# Tuning a nanobody against a DUF1830 protein

A phenylalanine on one strand of the target, a bacterial DUF1830 domain-containing protein, lies where the starting nanobody's CDR1 and CDR2 loops meet. Around it the site offers further aromatic rings and several charged side chains.

Target: MISSFELWLETEEYETDLDVTDPCDNFCSIAVTLADGRRYAMNVWTFNFLPLARYDDNYDIREGQEPAKYVLPPDLFVERLDRATLETVIVDLLAKNLMNPNWLCQPD

Starting nanobody: QVQLQESGGGLVQPGGSLRLSCAASGFTVSSFNFRWYRQAPGEEREFVAFIINRYNITNYADSVKGRFTISRDNGKNTLYLQMNSLKPEDTAVYFCVAVDEYPELSWGQGTQVTVSS

Here is the predicted structure of the unmutated complex.
Amino acid sequence: MISSFELWLETEEYETDLDVTDPCDNFCSIAVTLADGRRYAMNVWTFNFLPLARYDDNYDIREGQEPAKYVLPPDLFVERLDRATLETVIVDLLAKNLMNPNWLCQPD
Amino acid sequence: QVQLQESGGGLVQPGGSLRLSCAASGFTVSSFNFRWYRQAPGEEREFVAFIINRYNITNYADSVKGRFTISRDNGKNTLYLQMNSLKPEDTAVYFCVAVDEYPELSWGQGTQVTVSS
């Protein structure tokens, strides 16, 4: 039985080919709305983005750039930022009661 | 409601520079993530750069790395794109995009950049 929820995925809003790997496919915002109306908001990275996030990505200003000594994490890491992967992950989080209460949106 | 307004576009010679601005209004500031996209006639929208404002992490499309710099003014909801060493291939309408904490996505209206001799 699949849990009922609605997934909003930021990258789908850009009307680009989501099958193409590029830097913008390594980070997005998502929202998960449950049948009871609870809405969770999360910033999501791929695992592959973490080593990239340690650098200033501008080649013109820096040569031999040192990586950052720390990176503040997103809410969630996943393998890919496509809908199928995210739906599978959300099902698992719900089944294990791992949805973080801090992700809940405040209605305003 | 979030509203975004781009400015700073125009006609420039190859090798020249432009600085685009994206002013955000109509919201109470929190952590926002910003992106620049561009679209040339008859082509799909193309990613240019993003800034994860909560972490101040930037990233660029390979076609613009080393030439473009995304930045933000502290204490303002104003996003910049410094474009140096411009090429005819950079000709496009440039859009800024903001994503708030709800999340909700807002697009700007776009500003035309034309690189031609």

Numbering runs sequentially along each chain and follows no antibody scheme. All structures here are computed, and the effect of each swap is inferred from them rather than measured. Each trial changes the binder and is compared with the working design, the best version so far.

## Trial 1: Position 55

With proline in place of Tyr55 in CDR2, the variant is predicted to outperform the starting design as a binder. The tyrosine lies against the target's Trp45, Leu72 and Pro73 and hydrogen-bonds to the Pro73 backbone. Proline touches only the target's Tyr70, but the binder's Arg54 now reaches Trp45 and Leu72 and forms a backbone hydrogen bond with the latter. Proline may shape the loop to bring this neighbor into play. Although the binder's Phe47 loses the target's Cys24, the swap is kept.

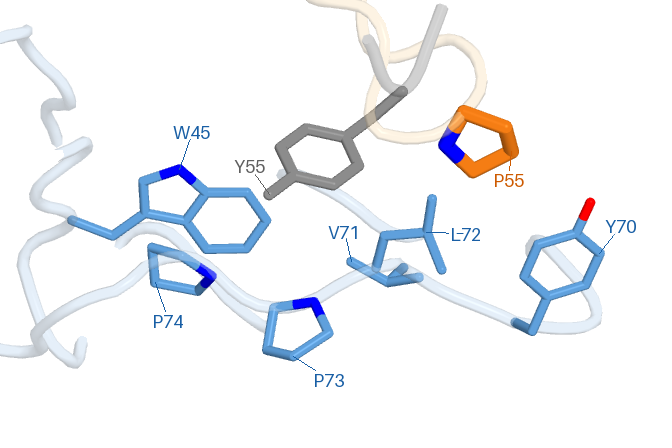
Proline (orange) in place of the binder's Tyr55 (gray), with target residues including Trp45, Tyr70, Leu72 and Pro73 in blue. Throughout, dashed lines are the polar contacts of just the one model drawn; the discussion ignores those that don't recur across predictions.

## Trial 2: Position 52

With phenylalanine in place of Ile52 in CDR2, predicted affinity is far lower. Isoleucine nestles among the target's Phe27, Trp45 and Phe49, whereas the variant has no reliable modelled placement. A space already lined with rings probably cannot fit another, so Ile52 stays.

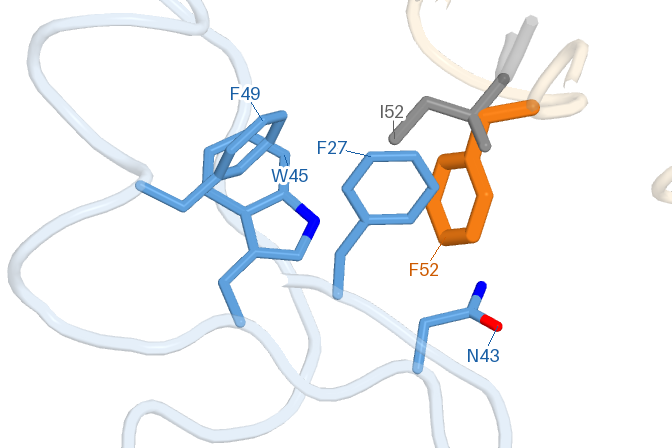
Phenylalanine in place of Ile52, with the target's Phe27, Trp45 and Phe49.

## Trial 3: Position 32

For asparagine in place of Phe32 in CDR1, the predicted binding call is about unchanged. Neither side chain keeps a steady hold on the target. Elsewhere, the binder's Glu44 no longer sits near the like-charged target Asp17, to no evident benefit. Phe32 is retained.

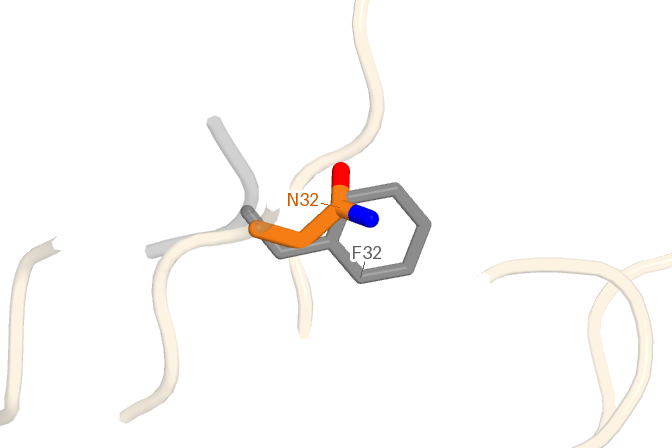
Asparagine in place of Phe32, with no target residue close enough to draw.

## Trial 4: Position 99

If tyrosine goes in place of Val99 in CDR3, the working design is expected to remain much the better binder. Valine rests against the target's helical Glu10, and with tyrosine the complex cannot be modelled with confidence. The ring is probably too bulky here, and the swap is dropped.

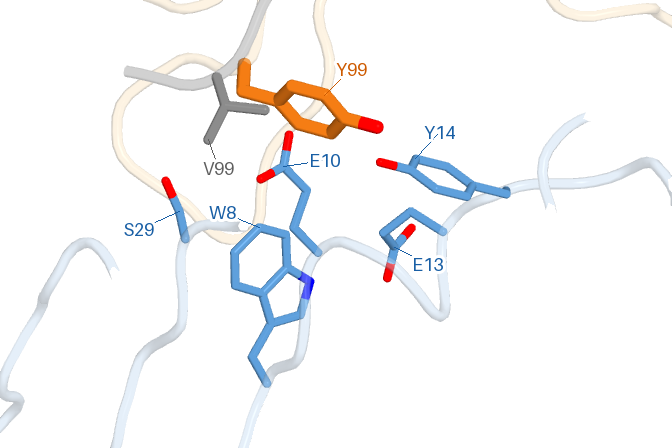
Tyrosine in place of Val99, with the target's Trp8, Glu10 and Tyr14.

## Trial 5: Position 54

With phenylalanine in place of Arg54 in CDR2, modelled affinity appears lower. Arginine stretches across the target's Trp45, Leu72 and Pro73 and hydrogen-bonds to the backbone of the last two. Phenylalanine keeps only a Leu72 contact, and the binder's Pro55 loses the target's Tyr70. This edge seems to suit a long side chain with a polar tip, so Arg54 stays.

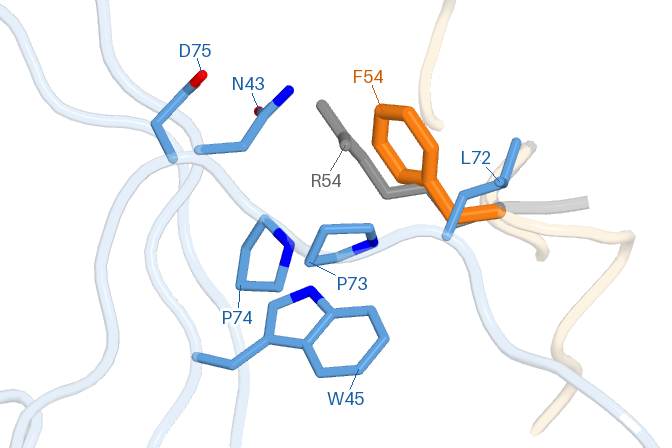
Phenylalanine in place of Arg54, with the target's Trp45, Leu72 and Pro73.

## Trial 6: Position 50

Valine in place of Phe50 in CDR2 greatly weakens predicted binding. The original ring meets the target's Phe27 and Phe49, while the variant finds no dependable fit. Valine likely leaves a gap in this aromatic cluster, and it is rejected.

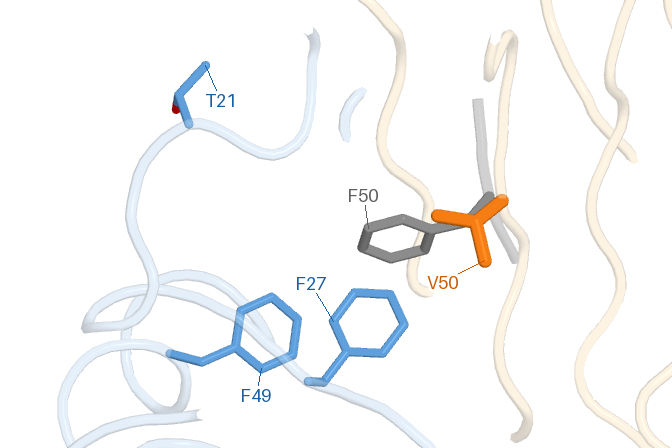
Valine in place of Phe50, with the target's Phe27 and Phe49.

## Trial 7: Positions 50, 54, 57 and 105

This trial puts leucine in place of Phe50, methionine in place of Arg54, valine in place of Ile57 and valine in place of Leu105. The working design is predicted to remain by far the better binder, and the variant's placement is uncertain.

Besides altering the aromatic cluster and removing arginine's polar tip, the swaps shorten Ile57, which touches the target's Trp45, Phe49 and Ala53, and Leu105, which touches its Glu13 and Tyr14. Several fits may loosen at once, but no single swap can be blamed. None is kept.

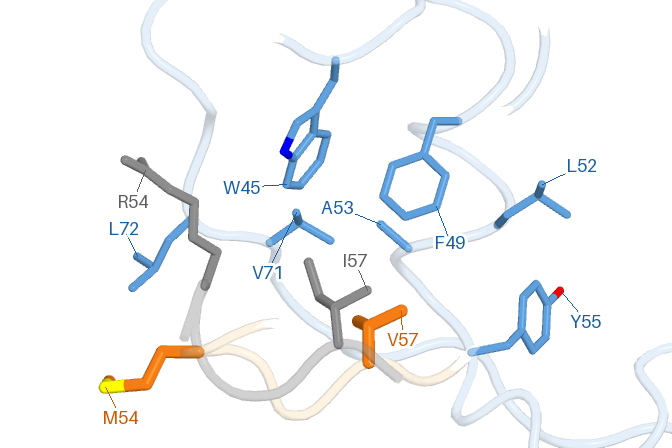
Methionine in place of Arg54 and valine in place of Ile57, with the target's Trp45, Phe49, Ala53 and Leu72.

## Trial 8: Position 103

With alanine in place of Pro103 in CDR3, predicted affinity is higher. Proline covers the target's Trp8, Ser29, Ile30, Ala31 and Ala41, and its backbone hydrogen-bonds to Arg39. Alanine touches just Trp8 and Ala41, and the binder's Ile52 loses the target's Trp45. The contacts do not explain the gain, though a smaller, less rigid residue may settle more easily against these strands. Ala103 joins the working design.

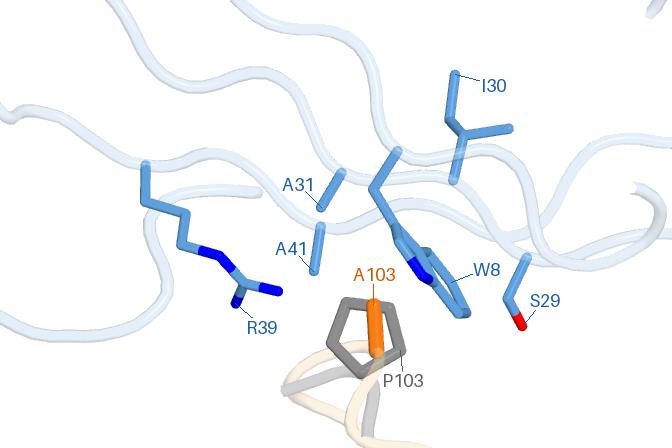
Alanine in place of Pro103, with the target's Trp8, Ser29, Ala31 and Ala41.

## Trial 9: Position 50

For isoleucine in place of Phe50, the predicted call is much weaker binding. The ring now lies against the target's Pro23 and Phe49, and the variant has no trustworthy modelled arrangement. Taken with valine, this suggests that a branched hydrophobic side chain cannot stand in for a broad, flat one. Phe50 stays.

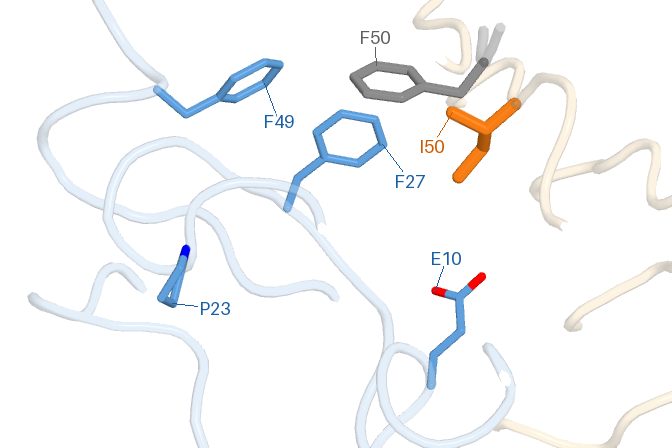
Isoleucine in place of Phe50, with the target's Pro23, Phe27 and Phe49.

## Trial 10: Position 102

If aspartate goes in place of Tyr102 in CDR3, the working design is expected to stay the better binder. Both residues touch the target's Cys105 and hydrogen-bond to its Arg39 through their backbone, so the new negative charge earns no salt bridge. The binder's Asn33 loses the target's Phe27, but the local contacts leave the decline unexplained. The swap is set aside.

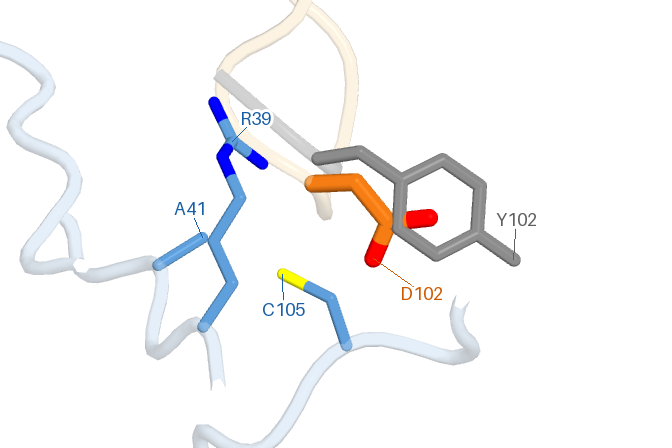
Aspartate in place of Tyr102, with the target's Arg39, Ala41 and Cys105.

## Trial 11: Positions 52, 55, 99 and 102

With valine in place of Ile52, tyrosine in place of Pro55, alanine in place of Val99 and asparagine in place of Tyr102, modelled affinity is far lower. Val52 and Asn102 preserve their predecessors' contacts, but Ala99 only grazes the target's Glu10 and Ser29. The binder's Tyr55 spreads over the target's Tyr70, Val71 and Leu72, while Arg54 loses its Trp45 and Pro73 packing and its backbone bond to Leu72.

New contacts from the binder's Thr58 to the target's Asp56, and from Leu105 to Glu10, do not compensate. The result fits the idea that Pro55 supports Arg54, without isolating it. The set is discarded.

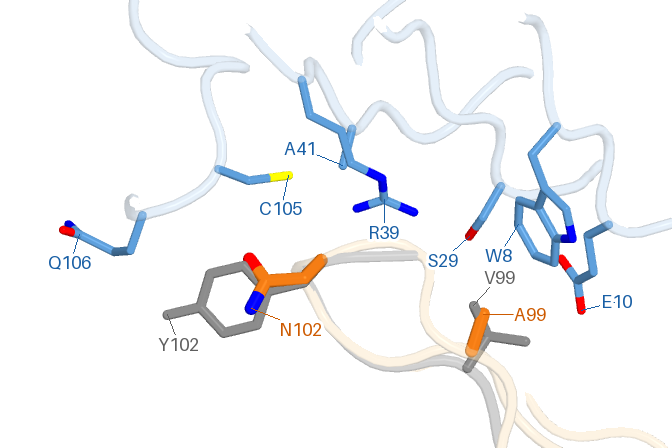
Asparagine in place of Tyr102 and alanine in place of Val99, with the target's Glu10, Ser29, Arg39 and Cys105.

## Trial 12: Position 56

Glycine in place of Asn56 in CDR2 weakens predicted binding. Neither residue steadily touches the target, yet the binder loses backbone hydrogen bonds from Arg54 to the target's Leu72 and from Phe68 to the target's Asn58. Glycine may make the loop too flexible, so Asn56 stays.

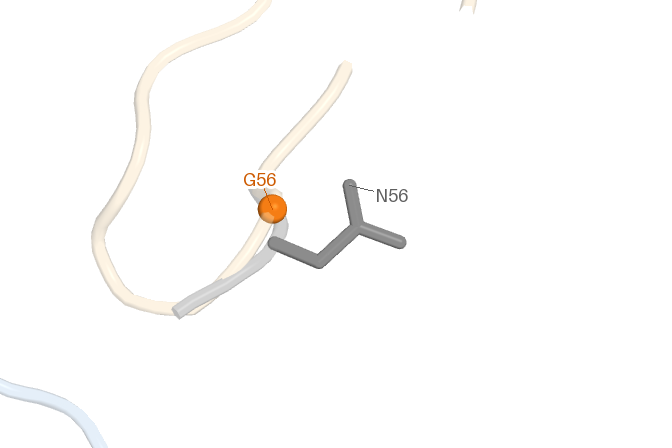
Glycine in place of Asn56, with no target residue near enough to show.

## Trial 13: Positions 33, 52, 57 and 58

This trial puts glutamine in place of Asn33, glutamine in place of Ile52, proline in place of Ile57 and serine in place of Thr58. The working design is predicted to bind far better, and no convincing complex emerges for the variant.

Asn33 touches the target's Phe27 and hydrogen-bonds to its Asn43, both isoleucines sit against target rings, and Thr58 only skims the surface. A polar group among those rings or a kink in CDR2 could be costly, but the effects cannot be separated. Nothing is carried forward.

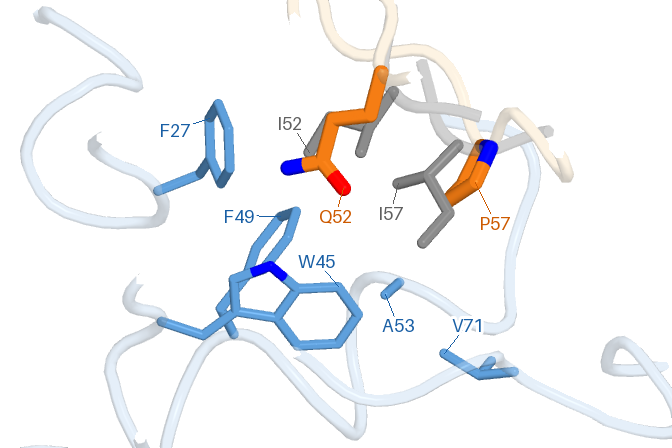
Proline in place of Ile57 and glutamine in place of Ile52, with the variant laid onto the earlier design's pose beside the target's Phe27, Trp45, Phe49 and Ala53.

## Trial 14: Positions 58, 59, 102 and 104

With valine in place of Thr58, lysine in place of Asn59, aspartate in place of Tyr102 and arginine in place of Glu104, predicted affinity is higher. Thr58 and Asn59 only brush the target, whereas Val58 forms a backbone hydrogen bond with its Asp57. Lys59 makes a salt bridge to that aspartate, lies along the target's Pro23 and Leu52, and hydrogen-bonds to the target backbone at Leu52 and Tyr55.

In CDR3, Arg104 pairs with the target's Asp108, despite approaching the like-charged Arg39, and Asp102 keeps the tyrosine's contacts. The binder's Phe47 regains the target's Cys24, while Gly66 and Phe68 lose backbone bonds to the target's Asn58. The new salt bridges plausibly drive the gain, since Asp102 alone was unfavorable, but neither is tested separately. All four swaps are kept.

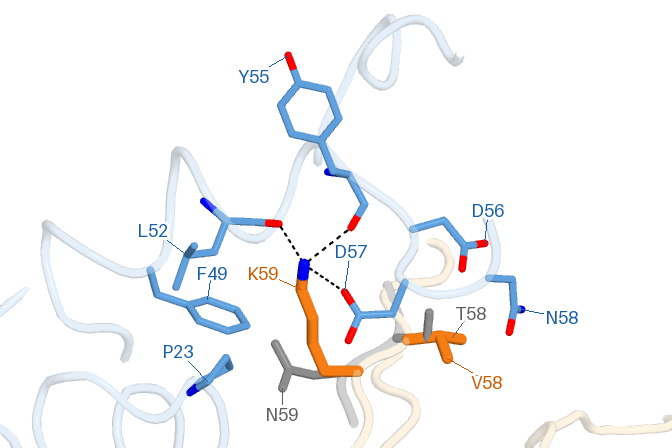
Lysine in place of Asn59 and valine in place of Thr58, with the target's Pro23, Leu52, Tyr55 and Asp57.

## Trial 15: Position 105

For isoleucine in place of Leu105 in CDR3, predicted binding is about unchanged. Both touch the target's Trp8, Glu13 and Tyr14, suggesting that this patch accepts either shape at the same size. The binder's Phe47 loses the target's Cys24 with little apparent cost. Leu105 remains.

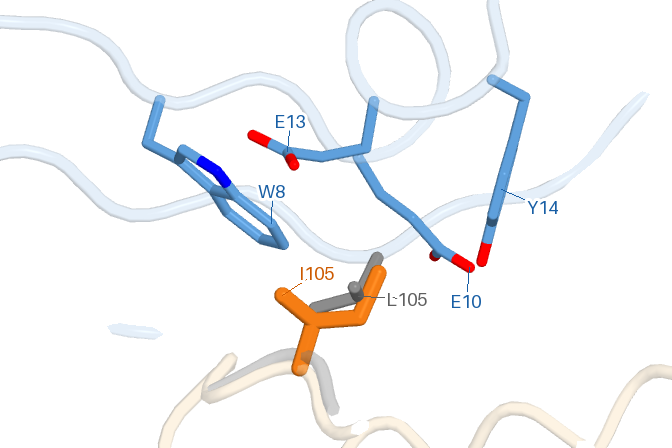
Isoleucine in place of Leu105, with the target's Trp8, Glu13 and Tyr14.

## Trial 16: Position 35

If tryptophan goes in place of Arg35 in CDR1, the working design is expected to be much the better binder. Arginine forms a salt bridge with the target's Glu10, leans on Tyr14 and Phe27, and hydrogen-bonds to the backbone of Cys24 and Phe27. Tryptophan still touches Tyr14 and hydrogen-bonds to Glu10, but apparently cannot replace the charge or the backbone links. The binder's Asn33, Phe47 and Phe50 also lose contacts. Arg35 stays.

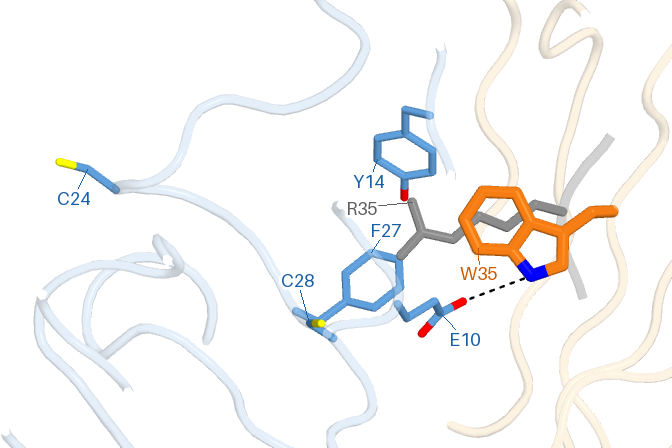
Tryptophan in place of Arg35, with the target's Glu10, Tyr14, Cys24 and Phe27.

## Trial 17: Position 103

With glycine in place of Ala103, modelled affinity is far lower. In the working design, alanine touches the target's Trp8 and its backbone hydrogen-bonds to Arg39, while glycine keeps only the hydrogen bond. Alanine seems to strike a balance, being less constraining than proline yet still offering the tryptophan a methyl group. It is retained.

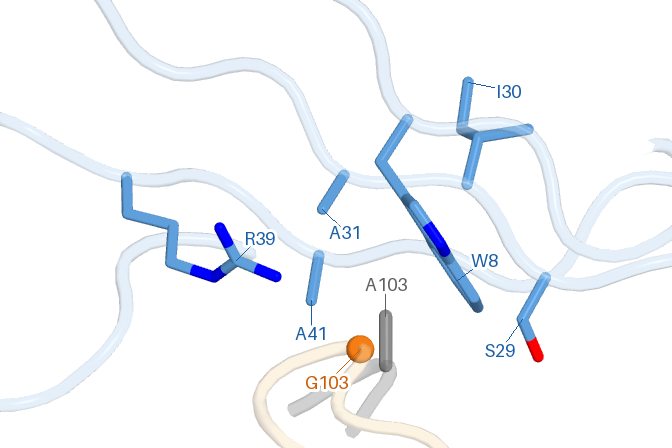
Glycine in place of Ala103, with the target's Trp8, Arg39 and Ala41.

## What this target wants from a binder

The best design is the one from trial 14, carrying Pro55, Val58, Lys59, Asp102, Ala103 and Arg104. Its interface is modelled with confidence, and it is predicted to bind far better than the start.

Final nanobody: QVQLQESGGGLVQPGGSLRLSCAASGFTVSSFNFRWYRQAPGEEREFVAFIINRPNIVKYADSVKGRFTISRDNGKNTLYLQMNSLKPEDTAVYFCVAVDEDARLSWGQGTQVTVSS

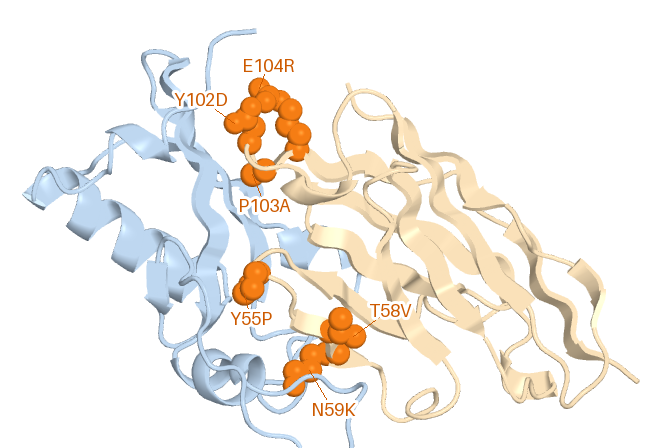
The final complex, with the target pale blue, the binder pale orange and the side chains that differ from the start as orange spheres.

At the center, the predictions favor an aromatic ring at binder position 50 and isoleucines at 52 and 57, fitted to the target's Phe27, Trp45 and Phe49. Around this core they favor long, positive side chains: Arg35 at the target's Glu10, and Arg54 along its Leu72 and Pro73, apparently helped by Pro55. Lys59 and Arg104, facing the target's Asp57 and Asp108, are favored as part of a group.

In CDR3, the predictions favor a compact valine at 99, alanine at 103 against the target's Trp8, and leucine or isoleucine at 105. They argue against rings at 35, 52, 54 or 99, smaller branched side chains at 50, and glycine at 56 or 103.